Biochemist: This site on a type II toxin-antitoxin system HicA family toxin from Bacteroidota mixes charged side chains, exposed aromatic rings and loop backbone. How does a nanobody cover the greasy parts while repaying the polar groups for the water they lose?

The target is: MSPLDGKETLKNLCGKGFKEAPNKSKDHKWIEFWHDGKLTRCRTKFSHNNQEINDYLIREMSRQINLNKKEFVAFAKCTLSQPQYVAILKEKSLV

The starting nanobody is: EVQLVESGGGLVQAGGSLRLSCAASGFLSDDRYNYWYRQAPGKEREWVAAINYSGSTYYADSVKGRFTISRDNSKNTVYLQMNSLKPEDTAVYYCNVDDWDDDGDYRDYWGQGTQVTVSS

Modelled complex:
């Protein structure tokens, strides 16, 4: 897969219901998905430098937010919407 | 393999307090999150509180100001202090750990639950 821009991906996910967790670690920061005012267990981490997201990171990050790689790339590029993401999570009984 | 064991549930009158404990056996990474959920009869399980990897706490609106989550890493135990209990708080309370280790392996652990019953 073509790599994703880290800063843009972070911005796009945070525009679709993710929030940065407080008290970031030294090497990375977590973002956490919120739905209907409730914290979910869907979370993924970014480097503090917002490094490029290569195919390895796409695989890891997609698993962390309960998407396959194609869905993750679509979500990062805003071709998969927040309501579509919520629908996927509902099918998995995660929300 | 990690086991989670909840304790501290029971019958309490409205306005009373209970302290739940969730003891974990085995290794959990520094990136783990600890959660409390509850499920009343005939209802879906709902999130109550969480404590993140660095100790920051989160609460559902229905329990804010009444419940406090805490963690003692030396005892591998998470607590839920429940004050000003209401009949609506009656449920089985479950602790949960989700843990992404350094190798990228996901581990999702649930306790067996502890009953909390709040009489009017």
């Amino acid at each position: 897969m073509s790599p994703l821009d880290g800063k843009e991906t972070l911005k796009n996910l945070c525009g679709k219901g993710f929030k940065e967790a407080p008290n970031k670690s030294k090497d990375h920061k977590w973002i956490e998905f919120w739905h209907d005012g409730k914290l979910t267990r869907c979370r993924t981490k970014f480097s503090h430098n917002n490094q490029e997201i290569n195919d390895y990171l796409i695989r890891e990050m997609s698993r962390q937010i309960n998407l396959n790689k194609k869905e993750f790339v679509a979500f990062a590029k805003c071709t998969l919407s927040q309501p579509q993401y919520v629908a996927i999570l509902k099918e998995k009984s995660l929300v | 393999e990690v086991q989670l064991v909840e304790s501290g549930g029971g019958l309490v009158q409205a306005g009373g307090s209970l302290r739940l404990s969730c003891a974990a056996s085995g290794f959990l990474s520094d990136d783990r999150y600890n959660y409390w959920y509850r499920q009343a009869p005939g209802k879906e399980r709902e999130w109550v509180a969480a404590i993140n990897y660095s100790g920051s706490t989160y609460y559902a609106d229905s329990v804010k100001g009444r419940f406090t989550i805490s963690r003692d890493n030396s005892k591998n135990t998470v607590y839920l202090q429940m004050n000003s209990l209401k009949p609506e708080d009656t449920a089985v309370y479950y602790c949960n750990v989700d843990d992404w280790d350094d190798d990228g392996d996901y581990r999702d652990y649930w306790g067996q639950g502890t009953q909390v019953t709040v009489s009017s």

Structural biologist: We can take that change by change, comparing each trial with the baseline, the best design so far. All structures and binding effects here are predicted, and none is measured. Numbering runs sequentially along each chain, with no antibody scheme.

Biochemist: Would Y58F, in the binder's CDR2, be a step backward?

Structural biologist: Yes, predicted binding worsens sharply. Y58 lies against target P22, E32, W34 and L39 and hydrogen-bonds to E32. With phenylalanine, no reliable complex emerges. Only the hydroxyl is removed, which suggests that the covered carboxylate needs this partner. Y58 stays.

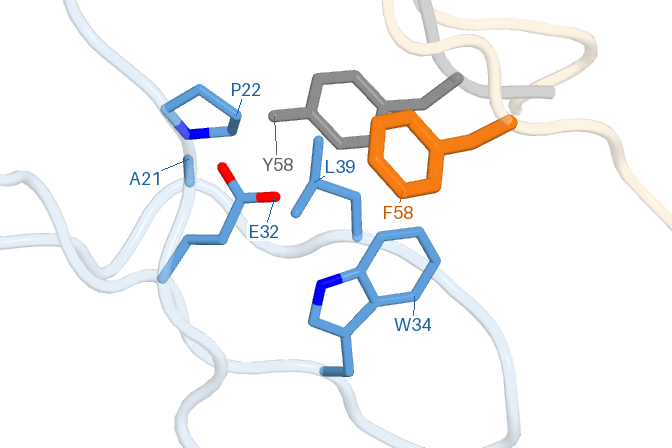
Y58F near target P22, E32, W34 and L39, with the old side chain gray, the new one orange and target residues blue. Here and below, any dashes link polar atoms that lie close in one sampled model; the text follows the consensus of the predictions, so the two can differ.

Biochemist: Is the S56A variant, also in CDR2, predicted to bind more strongly?

Structural biologist: No, it appears comparable. Serine touches target P22 and hydrogen-bonds to N23. Alanine keeps only the proline contact, so that bond seems dispensable. The baseline is unchanged.

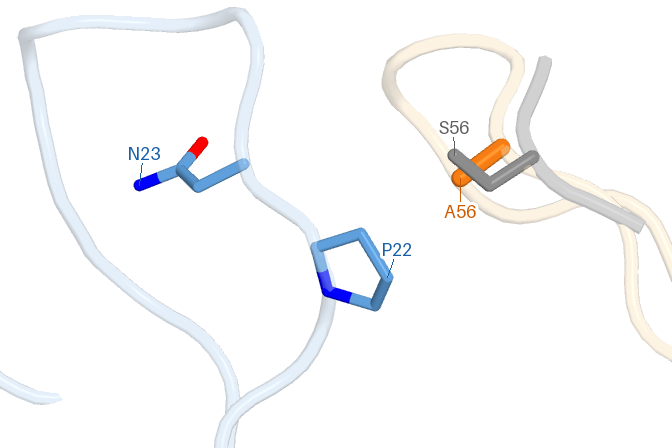
S56A beside target P22 and N23.

Biochemist: Suppose S56F and the CDR3 change D98N were introduced together. What would happen to predicted binding?

Structural biologist: It would likely improve. F56 gives up the bond to target N23 and rests on P22, a natural partner for an aromatic ring. N98 keeps the backbone bond to target R43 and replaces the salt bridge with a hydrogen bond. Binder Y35 gains contact with target L39 and a bond to the T40 backbone, while binder Y37 bonds to R41. Binder D31 loses its bonds to target H28 and W30, and binder W100 leaves R63. The credit can't be divided, and both changes enter the baseline.

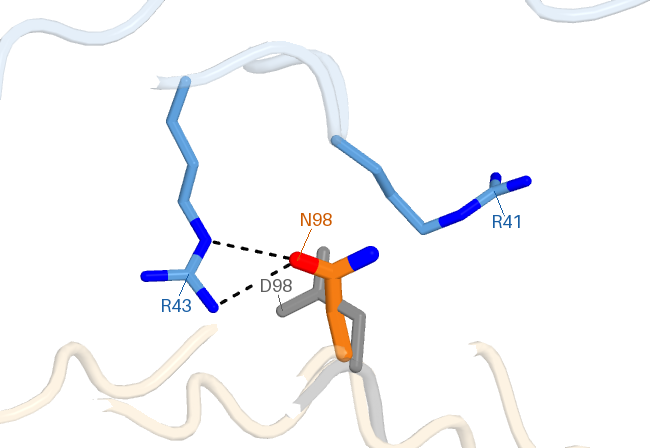
D98N beside target R41 and R43.

Biochemist: Does the variant with D30Q in CDR1 and S54G in CDR2 lose affinity in the model?

Structural biologist: No, it is predicted to gain affinity. Neither residue at binder position 30 makes a lasting contact. S54 only grazes target P22, N23 and K24, whereas G54 bonds to N23 through its backbone. Binder N52 and Y53 also gain bonds to N23, and Y53 settles against target S25. Glycine may let the loops fit more closely, though D30Q could contribute. Both are carried forward.

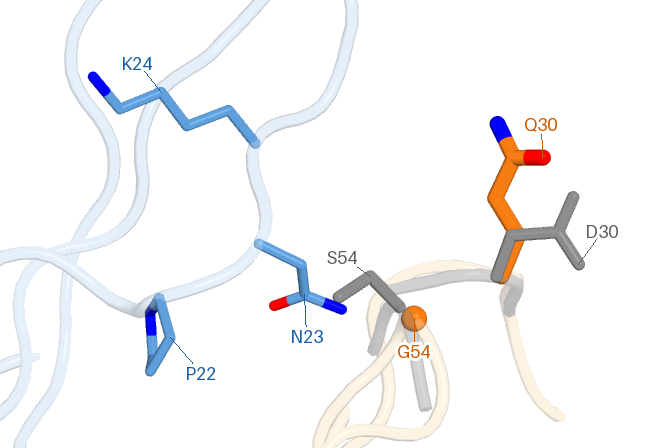
S54G and D30Q, with target P22, N23 and K24.

Biochemist: With Y33N in CDR1 and the reversal N98D, would predicted binding be weaker than the baseline's, or stronger?

Structural biologist: Much weaker, most likely, with no dependable binding mode. Binder Y33 hydrogen-bonds to target E32 and lies against E32 and R43, while N98 bonds to R43. The starting design docks with D98, so I suspect the lost ring, but this pair doesn't prove it. Neither is kept.

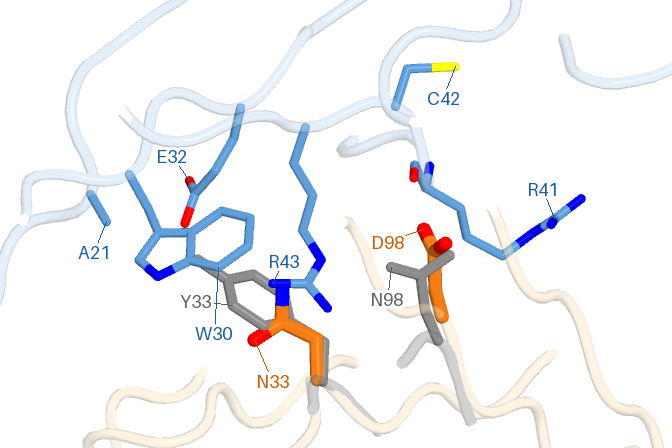
Y33N and N98D laid onto the earlier design's pose, near target E32, R41 and R43.

Biochemist: Tell me whether Y58V leaves modelled binding better or worse.

Structural biologist: Far worse in the prediction, which finds no convincing complex. Valine offers no hydroxyl to target E32 and is probably too short to span P22, W34 and L39. As with phenylalanine, hydrophobicity alone seems insufficient, so tyrosine remains.

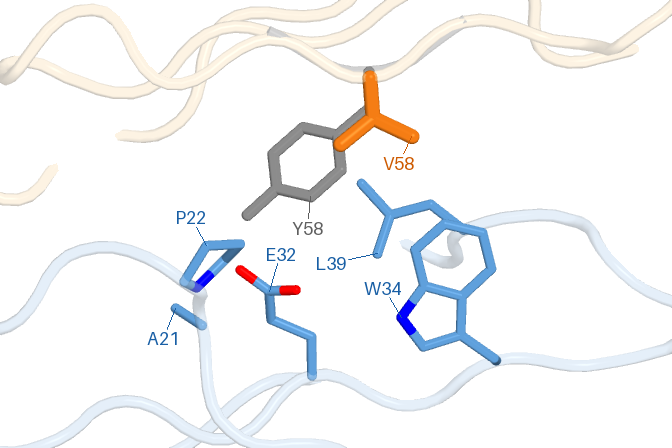
Y58V laid onto the earlier design's pose, among target P22, E32, W34 and L39.

Biochemist: Would D31F in CDR1, with G104R in CDR3, set the binder back?

Structural biologist: Yes, expected binding falls steeply, and the placement becomes uncertain. Binder D31 touches target W30, bonds through its backbone to R43 and forms a salt bridge with K45, which phenylalanine cannot do. G104 only brushes target E60, and arginine adds considerable bulk there. Either could be responsible, and both are dropped.

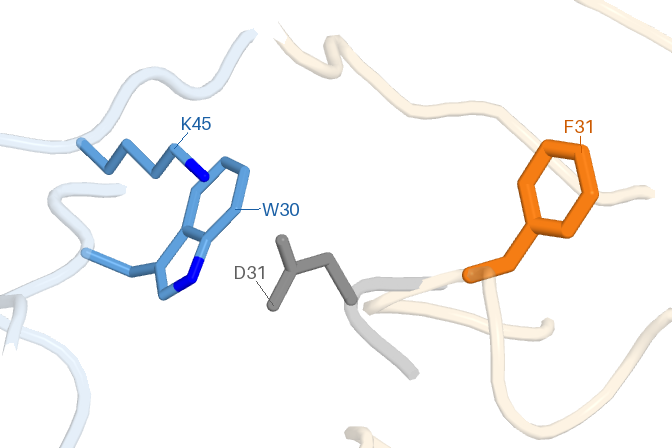
D31F laid onto the earlier design's pose, beside target W30 and K45.

Biochemist: Is Y33D, combined with G55Q in CDR2, predicted to tighten binding?

Structural biologist: No, it appears far weaker, with no trustworthy docking. Aspartate removes the ring lying on target R43 and puts negative charge near E32, where tyrosine makes a hydrogen bond. G55 hardly reaches target N23, so position 33 is the likelier cause. The baseline stands.

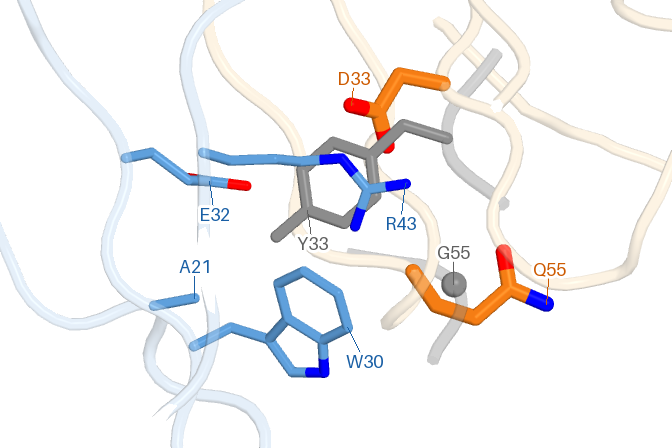
Y33D and G55Q, with target W30, E32 and R43.

Biochemist: Suppose we put W100I into CDR3. What happens to computed binding?

Structural biologist: It would likely improve. In the baseline, the tryptophan lies against target K45 and Q64. Isoleucine keeps Q64 and trades the lysine for target W30. A compact aliphatic group may fit beside that ring more easily than a bulky indole does. I100 joins the baseline.

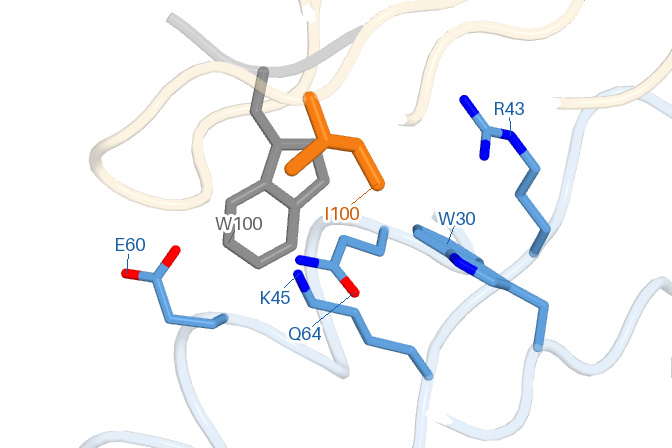
W100I among target W30, K45 and Q64.

Biochemist: Is D31T, together with N52Y in CDR2, expected to cost affinity?

Structural biologist: Yes, much of the predicted affinity is lost. T31 keeps the backbone bond to target R43 but loses the K45 salt bridge and the W30 contact. Y52 touches target A21 instead of bonding to N23. Binder Y53 also loses its bond to the N23 backbone, Y37 its bond to target R41, and Y33 its packing on E32. With disruption this widespread, I can't blame one change. Neither is retained.

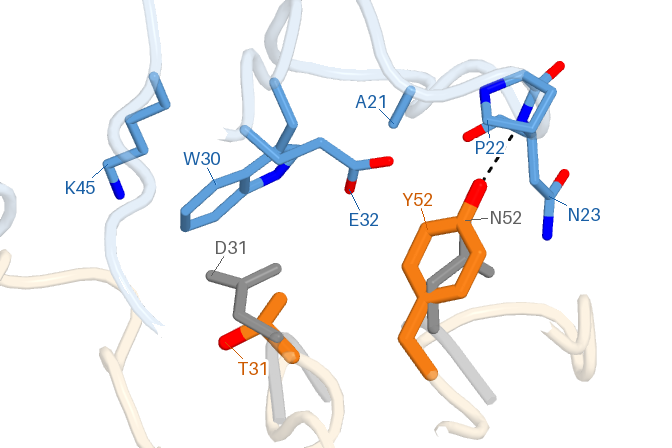
N52Y and D31T, with target A21, N23, W30 and K45.

Biochemist: Is F56G predicted to bind more weakly than the baseline, or more strongly?

Structural biologist: Far more weakly, most likely. F56 covers target P22, and glycine makes no persistent contact. Serine, alanine and phenylalanine all touch that proline, so some side chain seems necessary, although glycine may also loosen CDR2. F56 stays.

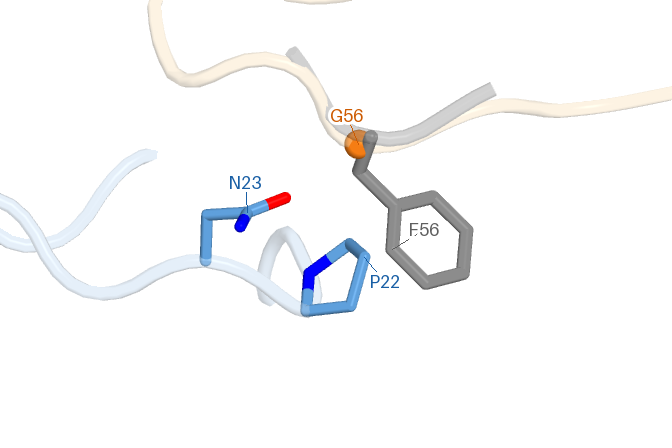
F56G beside target P22 and N23.

Biochemist: Does I100V leave modelled binding better or worse?

Structural biologist: Neither; predicted binding looks about equal. The shorter valine loses steady contact with target W30 and Q64, so the contacts don't explain the tie. Perhaps shedding tryptophan's bulk matters more than isoleucine's packing. The baseline keeps I100.

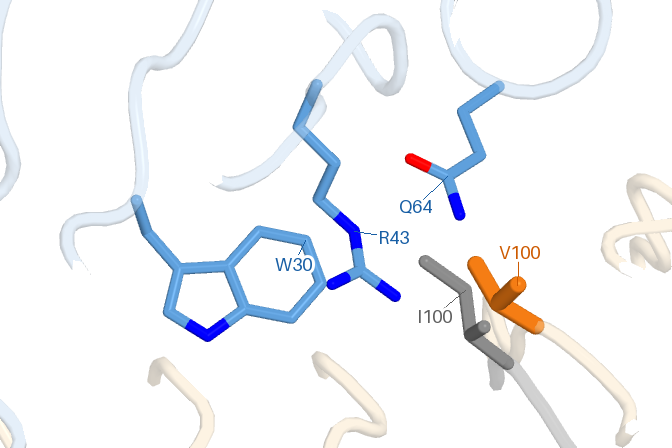
I100V near target W30, R43 and Q64.

Biochemist: Would N52R, with D103N in CDR3, be a step backward?

Structural biologist: Yes, a large one in the model. R52 touches target A21 and P22 and forms a salt bridge with E32, but gives up the N23 bond. Binder Y53 loses its bonds to the target N23 and S25 backbone and its contact with W30. Position 103 only skims the target helix near E60, before and after. The new salt bridge apparently can't repay the disrupted loop contacts, though D103N isn't cleared. Both are discarded.

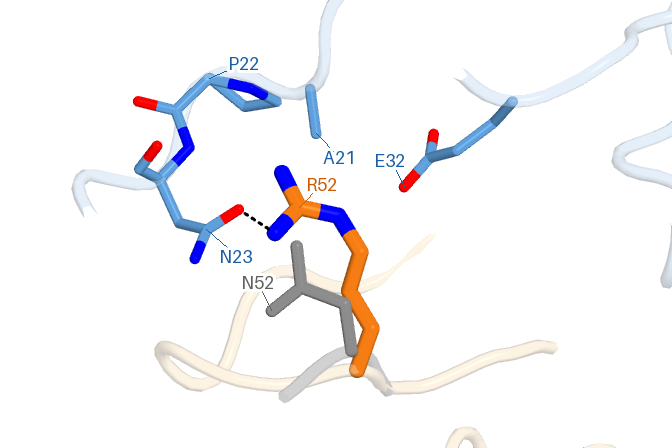
N52R among target A21, P22, N23 and E32.

Biochemist: Is D105E, in CDR3, predicted to strengthen binding?

Structural biologist: No, it appears comparable. Both acids form a salt bridge with target R63, and the longer glutamate also lies against it. The flexible arginine presumably accommodates either length. D105 remains.

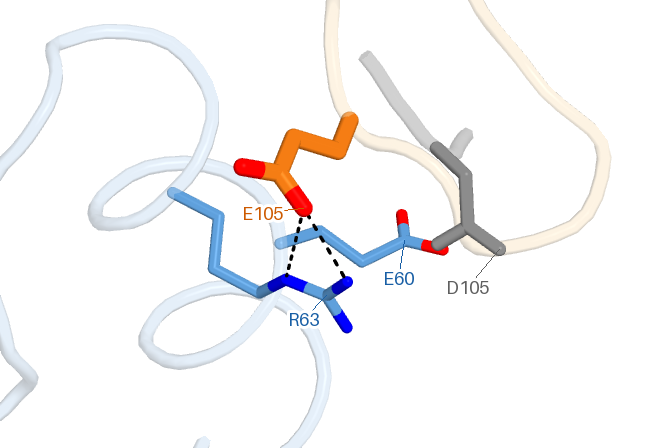
D105E near target E60 and R63.

Biochemist: Suppose Y33D came with N52Q. How would predicted binding respond?

Structural biologist: It would probably weaken greatly, and no credible complex forms. Tyrosine's contacts with target E32 and R43 are again sacrificed, and the longer glutamine may misplace the amide that bonds to N23. Their effects can't be separated, and neither is adopted.

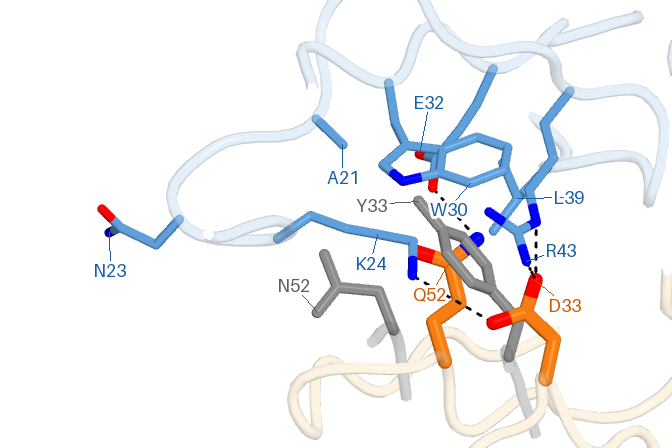
Y33D and N52Q, with target N23, E32 and R43.

Biochemist: Does Y58I, with N96K at the base of CDR3, lower the computed affinity?

Structural biologist: Yes, the predicted loss is large, and the pose is unresolved. Isoleucine, like phenylalanine and valine, cannot hydrogen-bond to target E32. Binder N96 scarcely meets target R41, but lysine might repel it. The earlier trials suggest that losing Y58 is enough. The baseline holds.

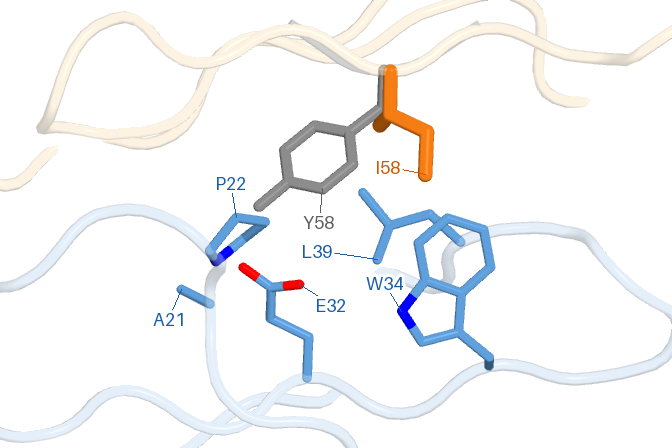
Y58I laid onto the earlier design's pose, among target P22, E32, W34 and L39.

Biochemist: Would G55E be expected to bind more weakly than the baseline, or more strongly?

Structural biologist: Probably neither; it looks roughly equal. Either residue only grazes target N23, although binder G54 regains a backbone bond to it. This position seems to have room, which strengthens my suspicion of Y33D in its pairing with G55Q. G55 stays.

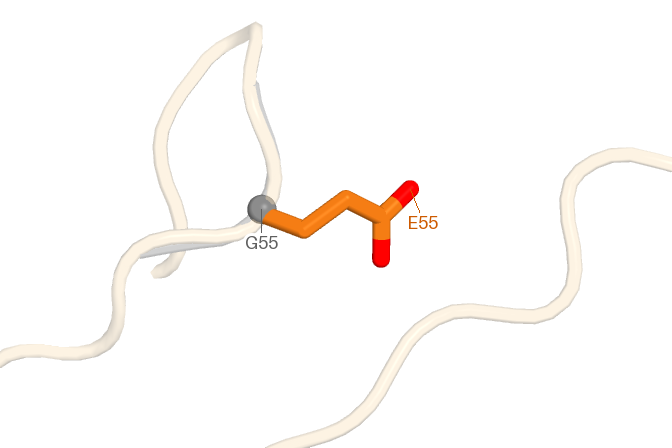
G55E, with no target residue close enough to be drawn.

Biochemist: Tell me whether D31N with N98I leaves computed binding better or worse.

Structural biologist: Much worse, by prediction. N31 keeps its contact with target W30 but loses the K45 salt bridge. I98 leans on target R41 but cannot offer R43 a side-chain hydrogen bond. Both backbone bonds to R43 survive, while binder Y35 loses packing on target T40, and D108 on R41. The missing polar partners probably matter, in unknown proportion. Neither change is kept.

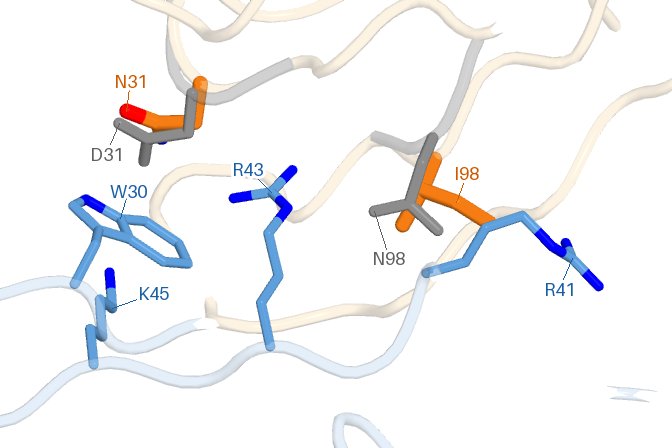
D31N and N98I, with target W30, R41, R43 and K45.

Biochemist: Would G54E with N96H be a step backward?

Structural biologist: Yes, modelled binding worsens greatly, leaving no reliable pose. G54 and N96 make only glancing contact with target N23 and R41, respectively, so lost contacts explain little. Larger side chains might crowd either spot. Both changes are dropped.

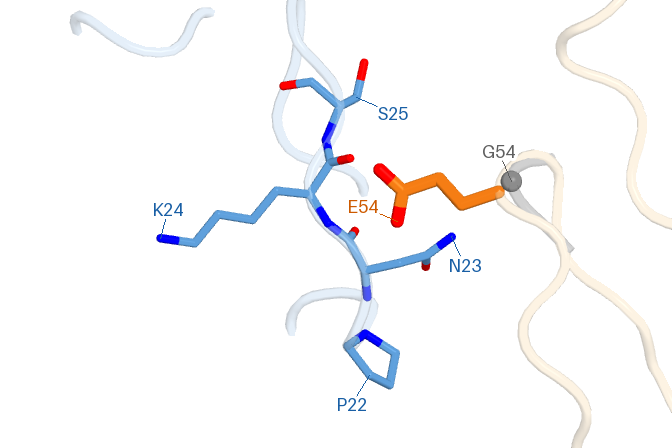
G54E laid onto the earlier design's pose, beside target P22, N23, K24 and S25.

Biochemist: Which design comes out best overall?

Structural biologist: The one carrying D30Q, S54G, S56F, D98N and W100I. Its interface is confidently modelled, and it is predicted to bind far better than the start.

Its sequence is: EVQLVESGGGLVQAGGSLRLSCAASGFLSQDRYNYWYRQAPGKEREWVAAINYGGFTYYADSVKGRFTISRDNSKNTVYLQMNSLKPEDTAVYYCNVNDIDDDGDYRDYWGQGTQVTVSS

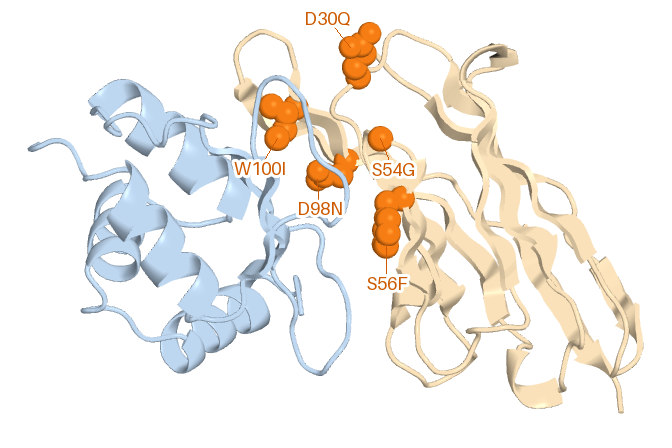
The final complex, with the target pale blue, the binder pale orange and side chains that differ from the start as orange spheres.

Biochemist: So what does this target want from a binder?

Structural biologist: The predictions favor tyrosines around target E32, each offering a ring and a hydrogen bond. The evidence is clearest for binder Y58, since Y33 only changes in pairs. Along the target's P22 to S25 loop, they favor a small amide at binder 52, glycine at 54 and a side chain such as phenylalanine at 56, with Y53 bonding to the target backbone.

The basic strand residues appear to want polar partners: binder D31 for K45, N98 for R43, and Y37 and D108 for R41. Binder Y35, W47 and W110 add aromatic packing along target K38 to R41, though these, like Y37, Y53 and D108, go unvaried. Toward the helix, a compact aliphatic residue suits binder 100, and either acid at 105 pairs with target R63.

The predictions argue against replacing Y58 or stripping position 56 to glycine. More tentatively, from paired changes, they argue against shrinking Y33, removing the charge of D31, or enlarging positions 52, 54 and 96.